An exposed strand edge poses a particular chemical problem: its backbone needs hydrogen-bond partners, while the greasy side chains nearby need covering. This site, on a 4Fe-4S ferredoxin-type domain-containing protein, offered such an edge beside a short helix, with lysines and arginine around the rim.

Target sequence: MIRAMNLRLVYRPEHVKKPILAEVVLRKKVRLNILDAKVNGQKGELIVSVPLDGEQLKDLIKAFEAEGVAVETLPRIVEIDREKCTSCGACISPCPVSALAFDPSYNLQLDESRCVGCRVCVDACPLRAIKMA

Starting 69-residue minibinder: SYNLTITLTGDGGELMAVEILAVMVVKAREEGDPDFDVDLARQAAEQFLQSDDEDVRKLAQRILDILSS

Folding the sequences together gives this model.
Amino acid sequence: MIRAMNLRLVYRPEHVKKPILAEVVLRKKVRLNILDAKVNGQKGELIVSVPLDGEQLKDLIKAFEAEGVAVETLPRIVEIDREKCTSCGACISPCPVSALAFDPSYNLQLDESRCVGCRVCVDACPLRAIKMA
Amino acid sequence: SYNLTITLTGDGGELMAVEILAVMVVKAREEGDPDFDVDLARQAAEQFLQSDDEDVRKLAQRILDILSS
Repeated sequence: MIRAMNLRLVYRPEHVKKPILAEVVLRKKVRLNILDAKVNGQKGELIVSVPLDGEQLKDLIKAFEAEGVAVETLPRIVEIDREKCTSCGACISPCPVSALAFDPSYNLQLDESRCVGCRVCVDACPLRAIKMA
Repeated sequence: SYNLTITLTGDGGELMAVEILAVMVVKAREEGDPDFDVDLARQAAEQFLQSDDEDVRKLAQRILDILSS
């Protein structure tokens, strides 16, 4: 079972008018979900999810970079260091997809199906109890 | 489910729109999605064939070729 990996793709103005996304997807036959897309004639930023890891993921990243698109890996899953977590709740409201909540025992839980790996919770935790996995 | 946010404006917007269609078609083909509406995707690609942008027209034709295979 391969976890989906989230990637941030950043287009420079000279690349926005080229069919880079489609050419890469068509050539590699990759199943790609678009989670967010902000594109105009001056810039582009996409957040996408792919069911790839290891060498297949590296190969996909290289294909985008070869076209001049900057790629940032956004791991979907964060890890909670329960030794450091004090259940303060600081990470809950900043999460843009509401993937973090307390269970009935007041333990912080991650809904993996909602997490997009944006790192907001990592920065929000005052005790640095959340890390990218 | 979460909200998909797509903001496409300016000269790059039409090209990205047809690129998104290509992504959806590839995904549906690789997953074998029986609920994917091939006729709707074909109609959308055919509309892109009317574009003034050569890259849009070329990509639309590639989508149509995929849908016919």

The binder paired a strand with the target's edge and laid its first helix alongside. Every structure here, and every gain, loss or tie, was computed rather than measured. Each variant was built on the current lead, and substitutions always refer to the binder.

## Midway along the first helix

Let's begin with p.Val23Phe, which was predicted to hurt binding badly. The valine had nestled among the target's Leu21, Val25, Leu32 and Ile34. With phenylalanine, no reliable complex emerged, suggesting that this hydrophobic pocket had no room for a ring.

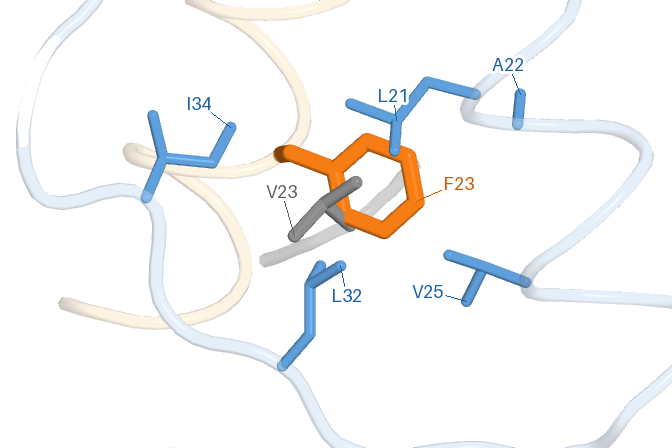
Binder p.Val23Phe near target Leu21, Val25, Leu32 and Ile34, with the old side chain gray, the new one orange and target residues blue. In every panel, a dashed line is a polar contact in that particular model; the text goes by what most predictions agree on, which may be fewer bonds.

## One helical turn earlier

Judged against the current lead, the p.Ile20Val variant's predicted hold was looser. Isoleucine had rested against the target's Ile34, whereas the valine variant's placement was uncertain. Losing a single carbon may have left that hydrophobic contact underfilled.

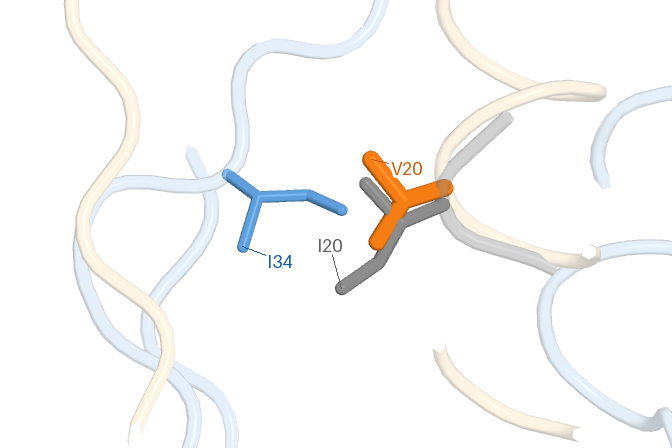
Binder p.Ile20Val beside target Ile34.

## An isomer in the strand

The p.Ile6Leu form was predicted to perform better and became the current lead. Both side chains leaned on the target's Ala37, so the contacts did not explain the gain. Leucine, which branches farther from the backbone, may simply have fitted more comfortably.

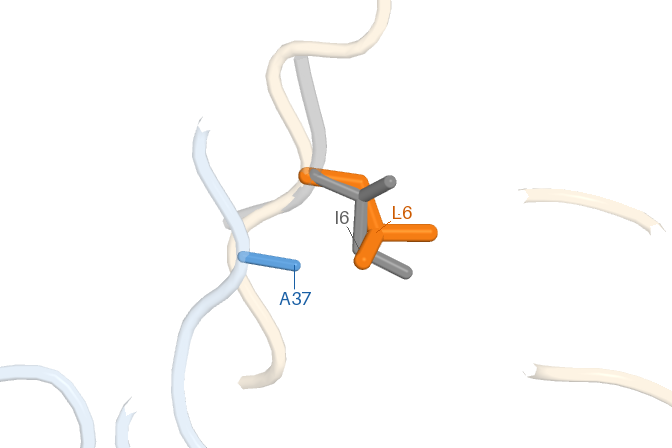
Binder p.Ile6Leu beside target Ala37.

## Tryptophan at position 19

Binding-wise, p.Glu19Trp was severely impaired in the prediction. Glutamate had hydrogen-bonded to the backbone of the target's Ile20, Leu21 and Ala22, while lying against Pro19. A carboxylate suits the unpaired amide groups at the start of a helix. Tryptophan cannot cap them that way, which probably explains why no convincing pose was found.

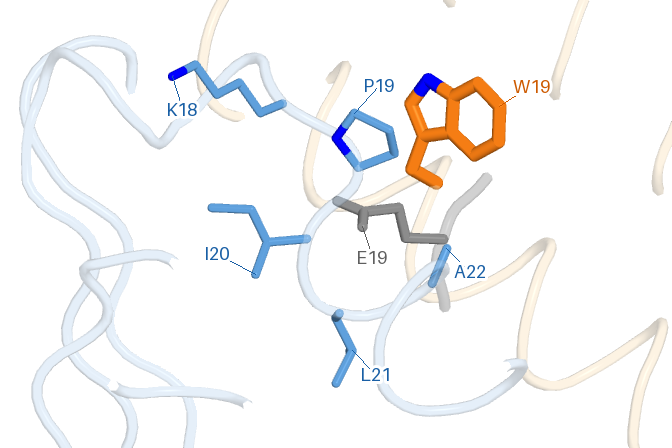
Binder p.Glu19Trp near target Pro19, Ile20, Leu21 and Ala22.

## Positions 19 and 62 together

With p.Glu19Tyr + p.Arg62Lys, the modelled binder appeared to bind far less tightly. The pair replaced both the capping glutamate and an arginine that had formed a salt bridge with the target's Glu23 and touched Leu26. The docking became unreliable, and this variant alone could not apportion the blame.

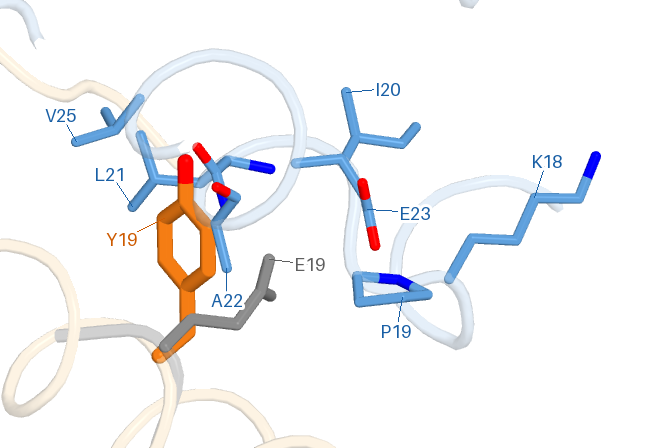
Binder p.Glu19Tyr, laid onto the earlier pose, near target Ile20, Leu21 and Ala22.

## The loop after the strand

Against the current lead, p.Gly10Pro lost heavily on predicted affinity. Glycine had only grazed the target's Gly41, yet proline left the binder without a dependable pose. Its ring restricts the backbone, so the loop may have needed a shape that proline could not adopt.

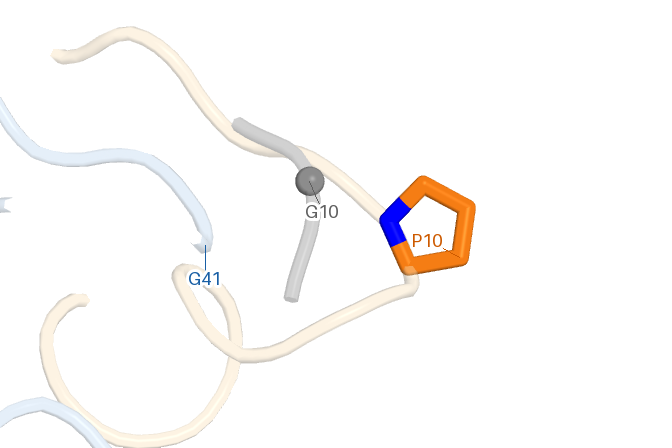
Binder p.Gly10Pro beside target Gly41.

## A charge at position 9

Next came p.Thr9Glu, which left predicted binding essentially unchanged and was not kept. Glutamate preserved threonine's backbone hydrogen bond with the target's Val39, although the binder's Asp11 lost one with Gly41. A contact made through the main chain plausibly cared little about the side chain.

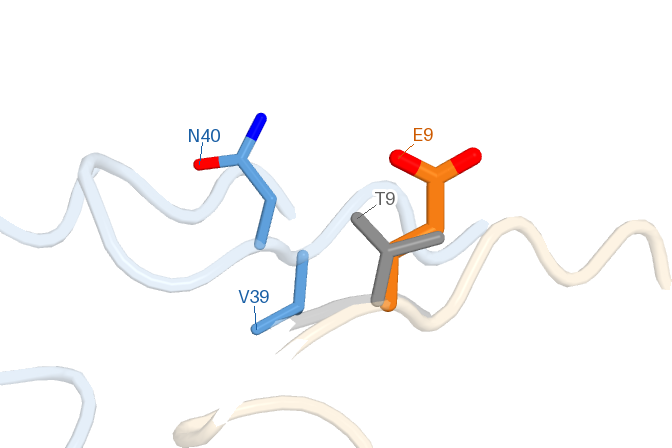
Binder p.Thr9Glu near target Val39 and Asn40.

## Aromatics flanking the strand

The predicted grip of p.Leu4Phe + p.Gly12Trp was far looser than the current lead's. Leucine had covered the target's Ile34 and Leu35, while glycine had skimmed Val16 and Val39. No trustworthy arrangement remained. Tryptophan might have crowded the loop, but neither substitution was tested alone on this lead.

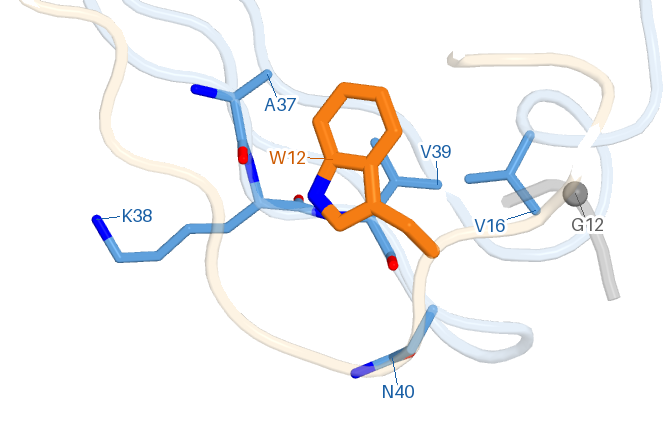
Binder p.Gly12Trp, laid onto the earlier pose, near target Val16 and Val39.

## Tyrosine alone at position 19

The p.Glu19Tyr form performed far worse computationally. As with tryptophan, no credible pose replaced glutamate's hold on the backbone of target Ile20, Leu21 and Ala22. Tyrosine was therefore enough to do the damage without p.Arg62Lys, its hydroxyl apparently a poor stand-in for a carboxylate.

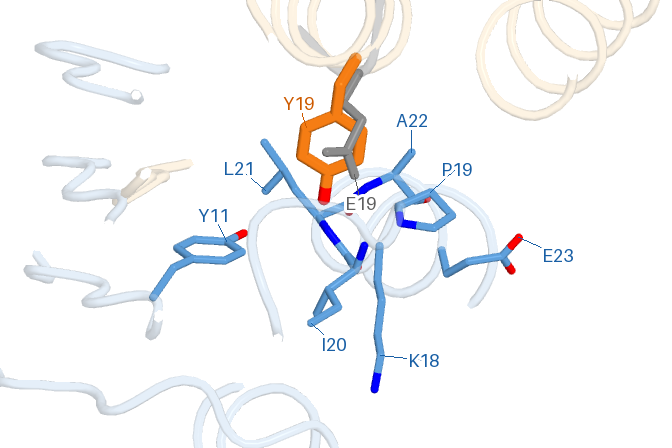
Binder p.Glu19Tyr, laid onto the earlier pose, near target Pro19, Ile20, Leu21 and Ala22.

## The far end of the first helix

Predicted binding was impaired by p.Glu31Ile. Glutamate had lain against the target's Arg31, which isoleucine scarcely reached. The binder's Lys27 gained a hydrogen bond to target Asn33, but its Val26 lost touch with target Lys29. An acid presumably suited this positive rim better than a hydrocarbon did.

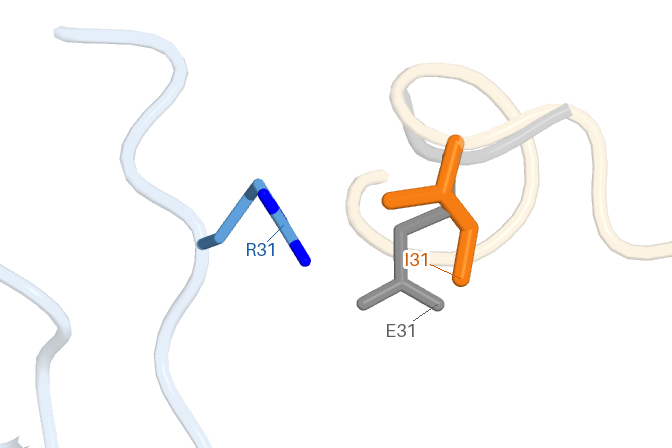
Binder p.Glu31Ile beside target Arg31, with the old binder laid onto the new pose.

## A ring in the third helix

With p.Arg62Phe, the binder was expected to bind much less tightly. Arginine had paired with the target's Glu23 and rested on Leu26; the phenylalanine variant could not be placed with confidence. The lost charge, the rigid ring or both could have been responsible.

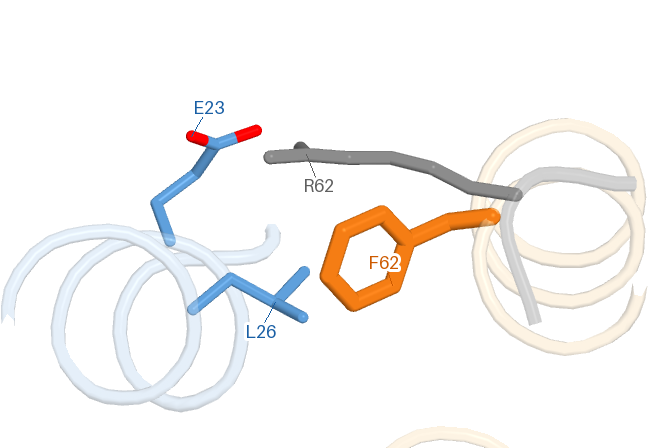
Binder p.Arg62Phe, laid onto the earlier pose, near target Glu23 and Leu26.

## Branching at position 15

Against the current lead, p.Leu15Ile lost on computed affinity. Leucine had stretched across the target's Lys17, Lys18 and Pro19. Isoleucine missed Lys18, and the binder's Asp11 lost its backbone bond with target Gly41. Branching nearer the backbone seemed a poorer match for this loop.

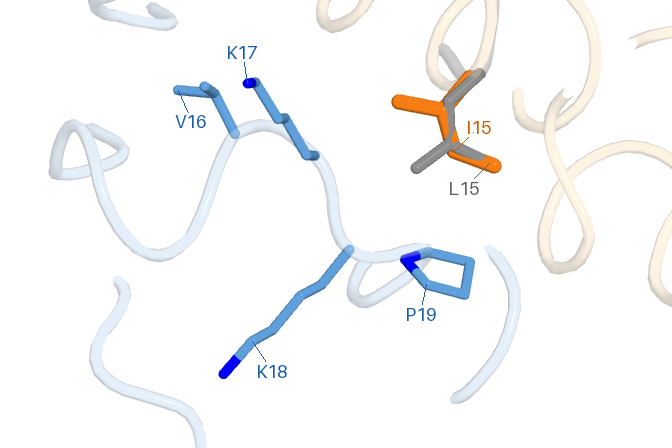
Binder p.Leu15Ile near target Lys17, Lys18 and Pro19.

## The entrance to the strand

Then there was p.Leu4Pro + p.Thr5Asn, which helped predicted binding and became the current lead. Proline only brushed the target's Ile34, Leu35 and Pro96, giving up leucine's closer packing. Asparagine kept the backbone bond with target Ala37, added one with Leu35, touched Asp36 and hydrogen-bonded to the Pro94 backbone.

Nearby, the binder's Tyr2 shifted from target Leu35 to Ile34, and its Leu6 slipped off Ala37. Longer strand pairing may have outweighed the lost packing, but the credit belonged to the pair.

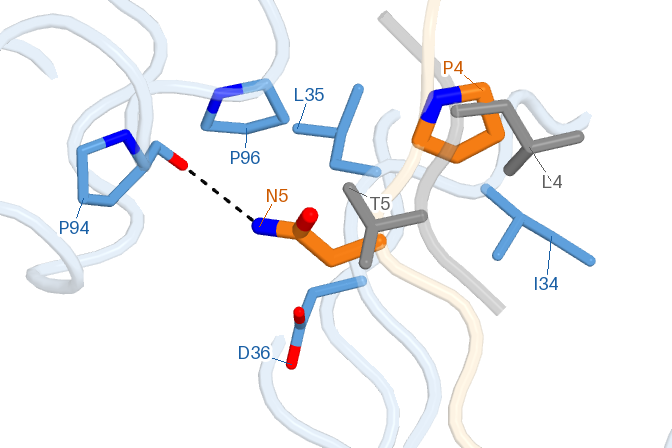
Binder p.Leu4Pro + p.Thr5Asn near target Ile34, Leu35, Asp36, Pro94 and Pro96.

## Methionine in the strand

Judged against the current lead, p.Leu8Met had a far looser predicted hold. Leucine had sat firmly on the target's Val39, while methionine made only glancing contact. A flexible, unbranched chain probably filled that space less well.

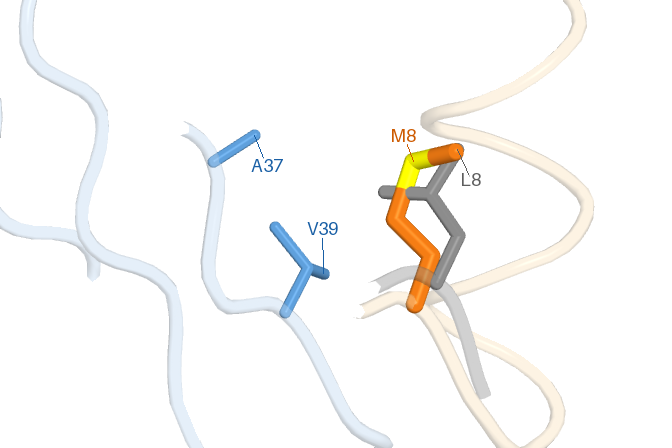
Binder p.Leu8Met near target Ala37 and Val39.

## A ring swap at position 4

The p.Pro4Phe form performed worse than the current lead in the modelling. Phenylalanine packed more fully on the target's Ile34 and Leu35, but the binder's Asn5 lost its backbone bond with Leu35, and its Tyr2 left Asn33 and Ile34. Proline's value, it seemed, lay in positioning its neighbors.

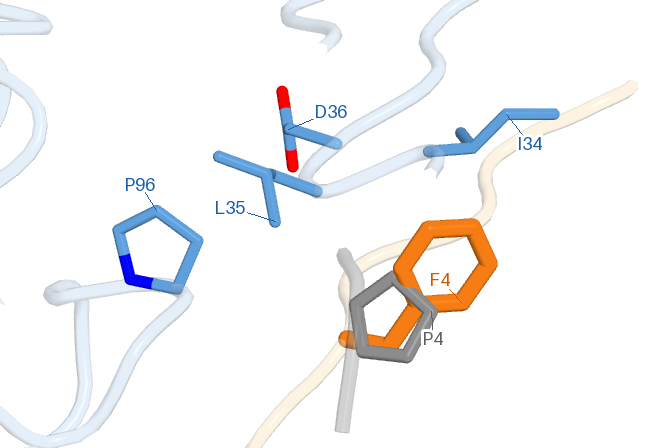
Binder p.Pro4Phe near target Ile34, Leu35, Asp36 and Pro96.

## Facing the end of the target helix

Binding-wise, p.Val26Tyr was predicted to be improved, and it became the current lead. Valine had touched the target's Val25, Leu26 and Lys29; tyrosine traded Val25 for Val30. The binder's Leu8 also gained target Ala37 and its Asp55 gained Pro19, while its Glu30 left Lys29. This rim evidently had room for a ring, which could lie along lysine's hydrocarbon stem.

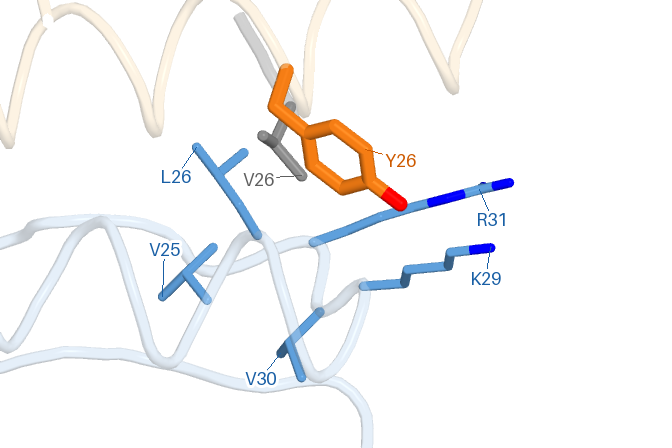
Binder p.Val26Tyr near target Val25, Leu26, Lys29 and Val30.

## Near the amino terminus

With p.Tyr2Gln, the modelled binder appeared to bind about as tightly, and the current lead stayed. Tyrosine had touched the target's Asn33 and Ile34 and hydrogen-bonded to the Ile34 backbone. Glutamine made no lasting contact, implying that these terminal interactions contributed little.

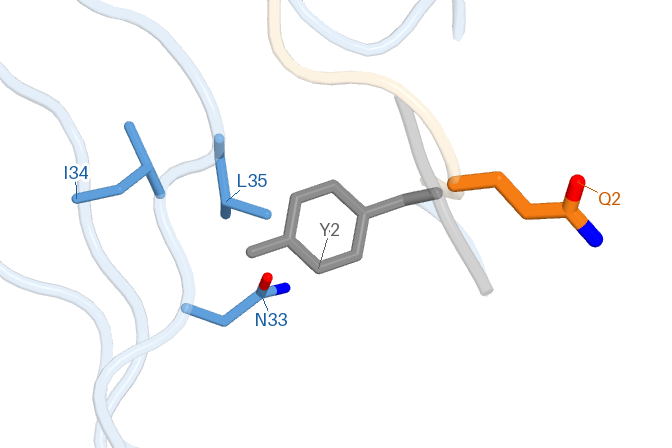
Binder p.Tyr2Gln near target Asn33, Ile34 and Leu35.

## Tyrosine in the strand

Against the current lead, p.Leu8Tyr lost by a wide margin on predicted affinity. Leucine had spanned the target's Ala37 and Val39, but tyrosine retained only Val39. The binder's Tyr2 also left target Ile34, and its Asp11 stopped packing on Lys17. Taken with methionine, this suggested a space closely matched to leucine's shape.

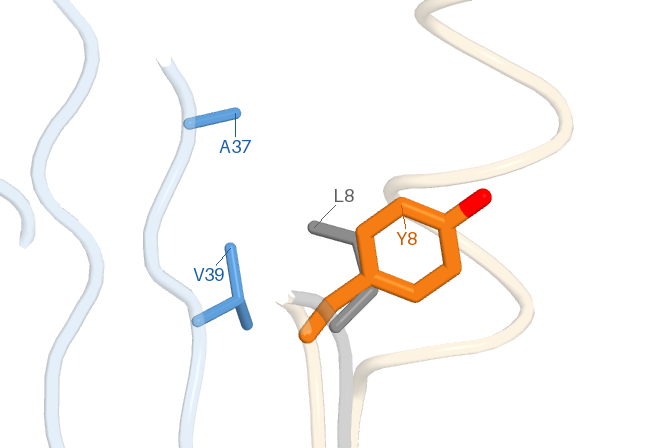
Binder p.Leu8Tyr near target Ala37 and Val39.

## Leucine in the third helix

Now consider p.Arg62Leu, which made no real difference to predicted binding and was not adopted. In this lead, arginine touched the target's Leu26 but no longer bridged to Glu23. Leucine just grazed Leu26; the binder's Asn5 regained a bond to the target's Pro94 backbone, and its Tyr26 lost Val30. The charge looked dispensable here, so phenylalanine's earlier loss may have reflected its shape or the different lead.

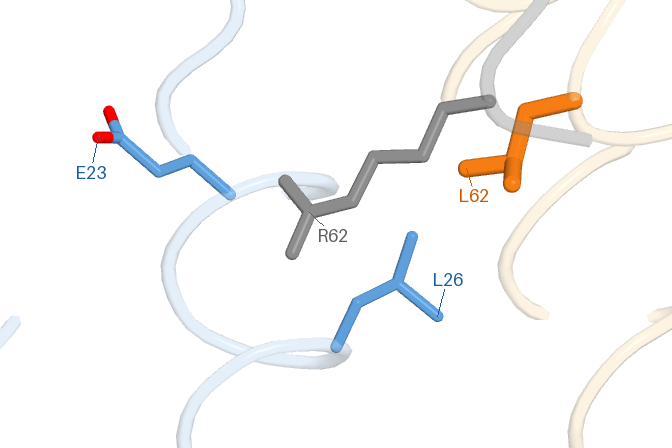
Binder p.Arg62Leu near target Glu23 and Leu26.

## What this target wants

The best design carried p.Leu4Pro + p.Thr5Asn + p.Ile6Leu + p.Val26Tyr. It had a confidently modelled interface and was predicted to bind far better than the start.

Final sequence: SYNPNLTLTGDGGELMAVEILAVMVYKAREEGDPDFDVDLARQAAEQFLQSDDEDVRKLAQRILDILSS

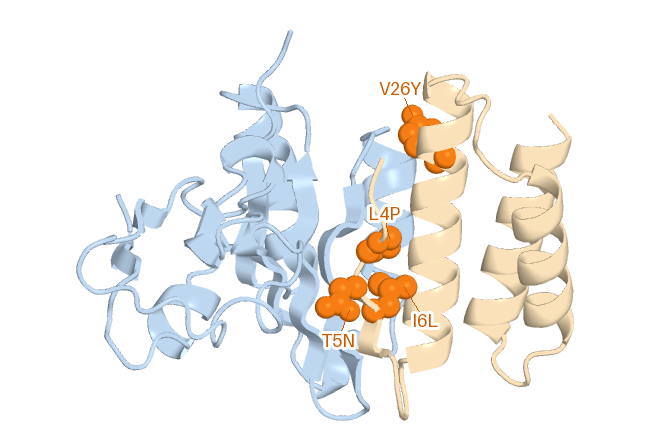
The final complex, with the target pale blue, the binder pale orange and side chains that differ from the start as orange spheres.

The predictions favored a binder strand paired with the target's Leu35, Ala37 and Val39, introduced by Pro4 and Asn5 and carrying leucines at positions 6 and 8. On the binder's first helix, they favored Glu19 to cap the target helix, compact Val23 in the hydrophobic pocket, Ile20 against target Ile34 and Leu15 across the target's lysine-bearing loop. At the rim, they preferred binder Tyr26 over valine, and acidic Glu31 facing target Arg31.

Binder positions 2 and 9 each tolerated a polar replacement, and position 62 accepted leucine. The predictions argued against aromatics at binder positions 4, 8, 19, 23 and 62, proline at 10, and even modest reshaping of the hydrophobic side chains at 8, 15 and 20.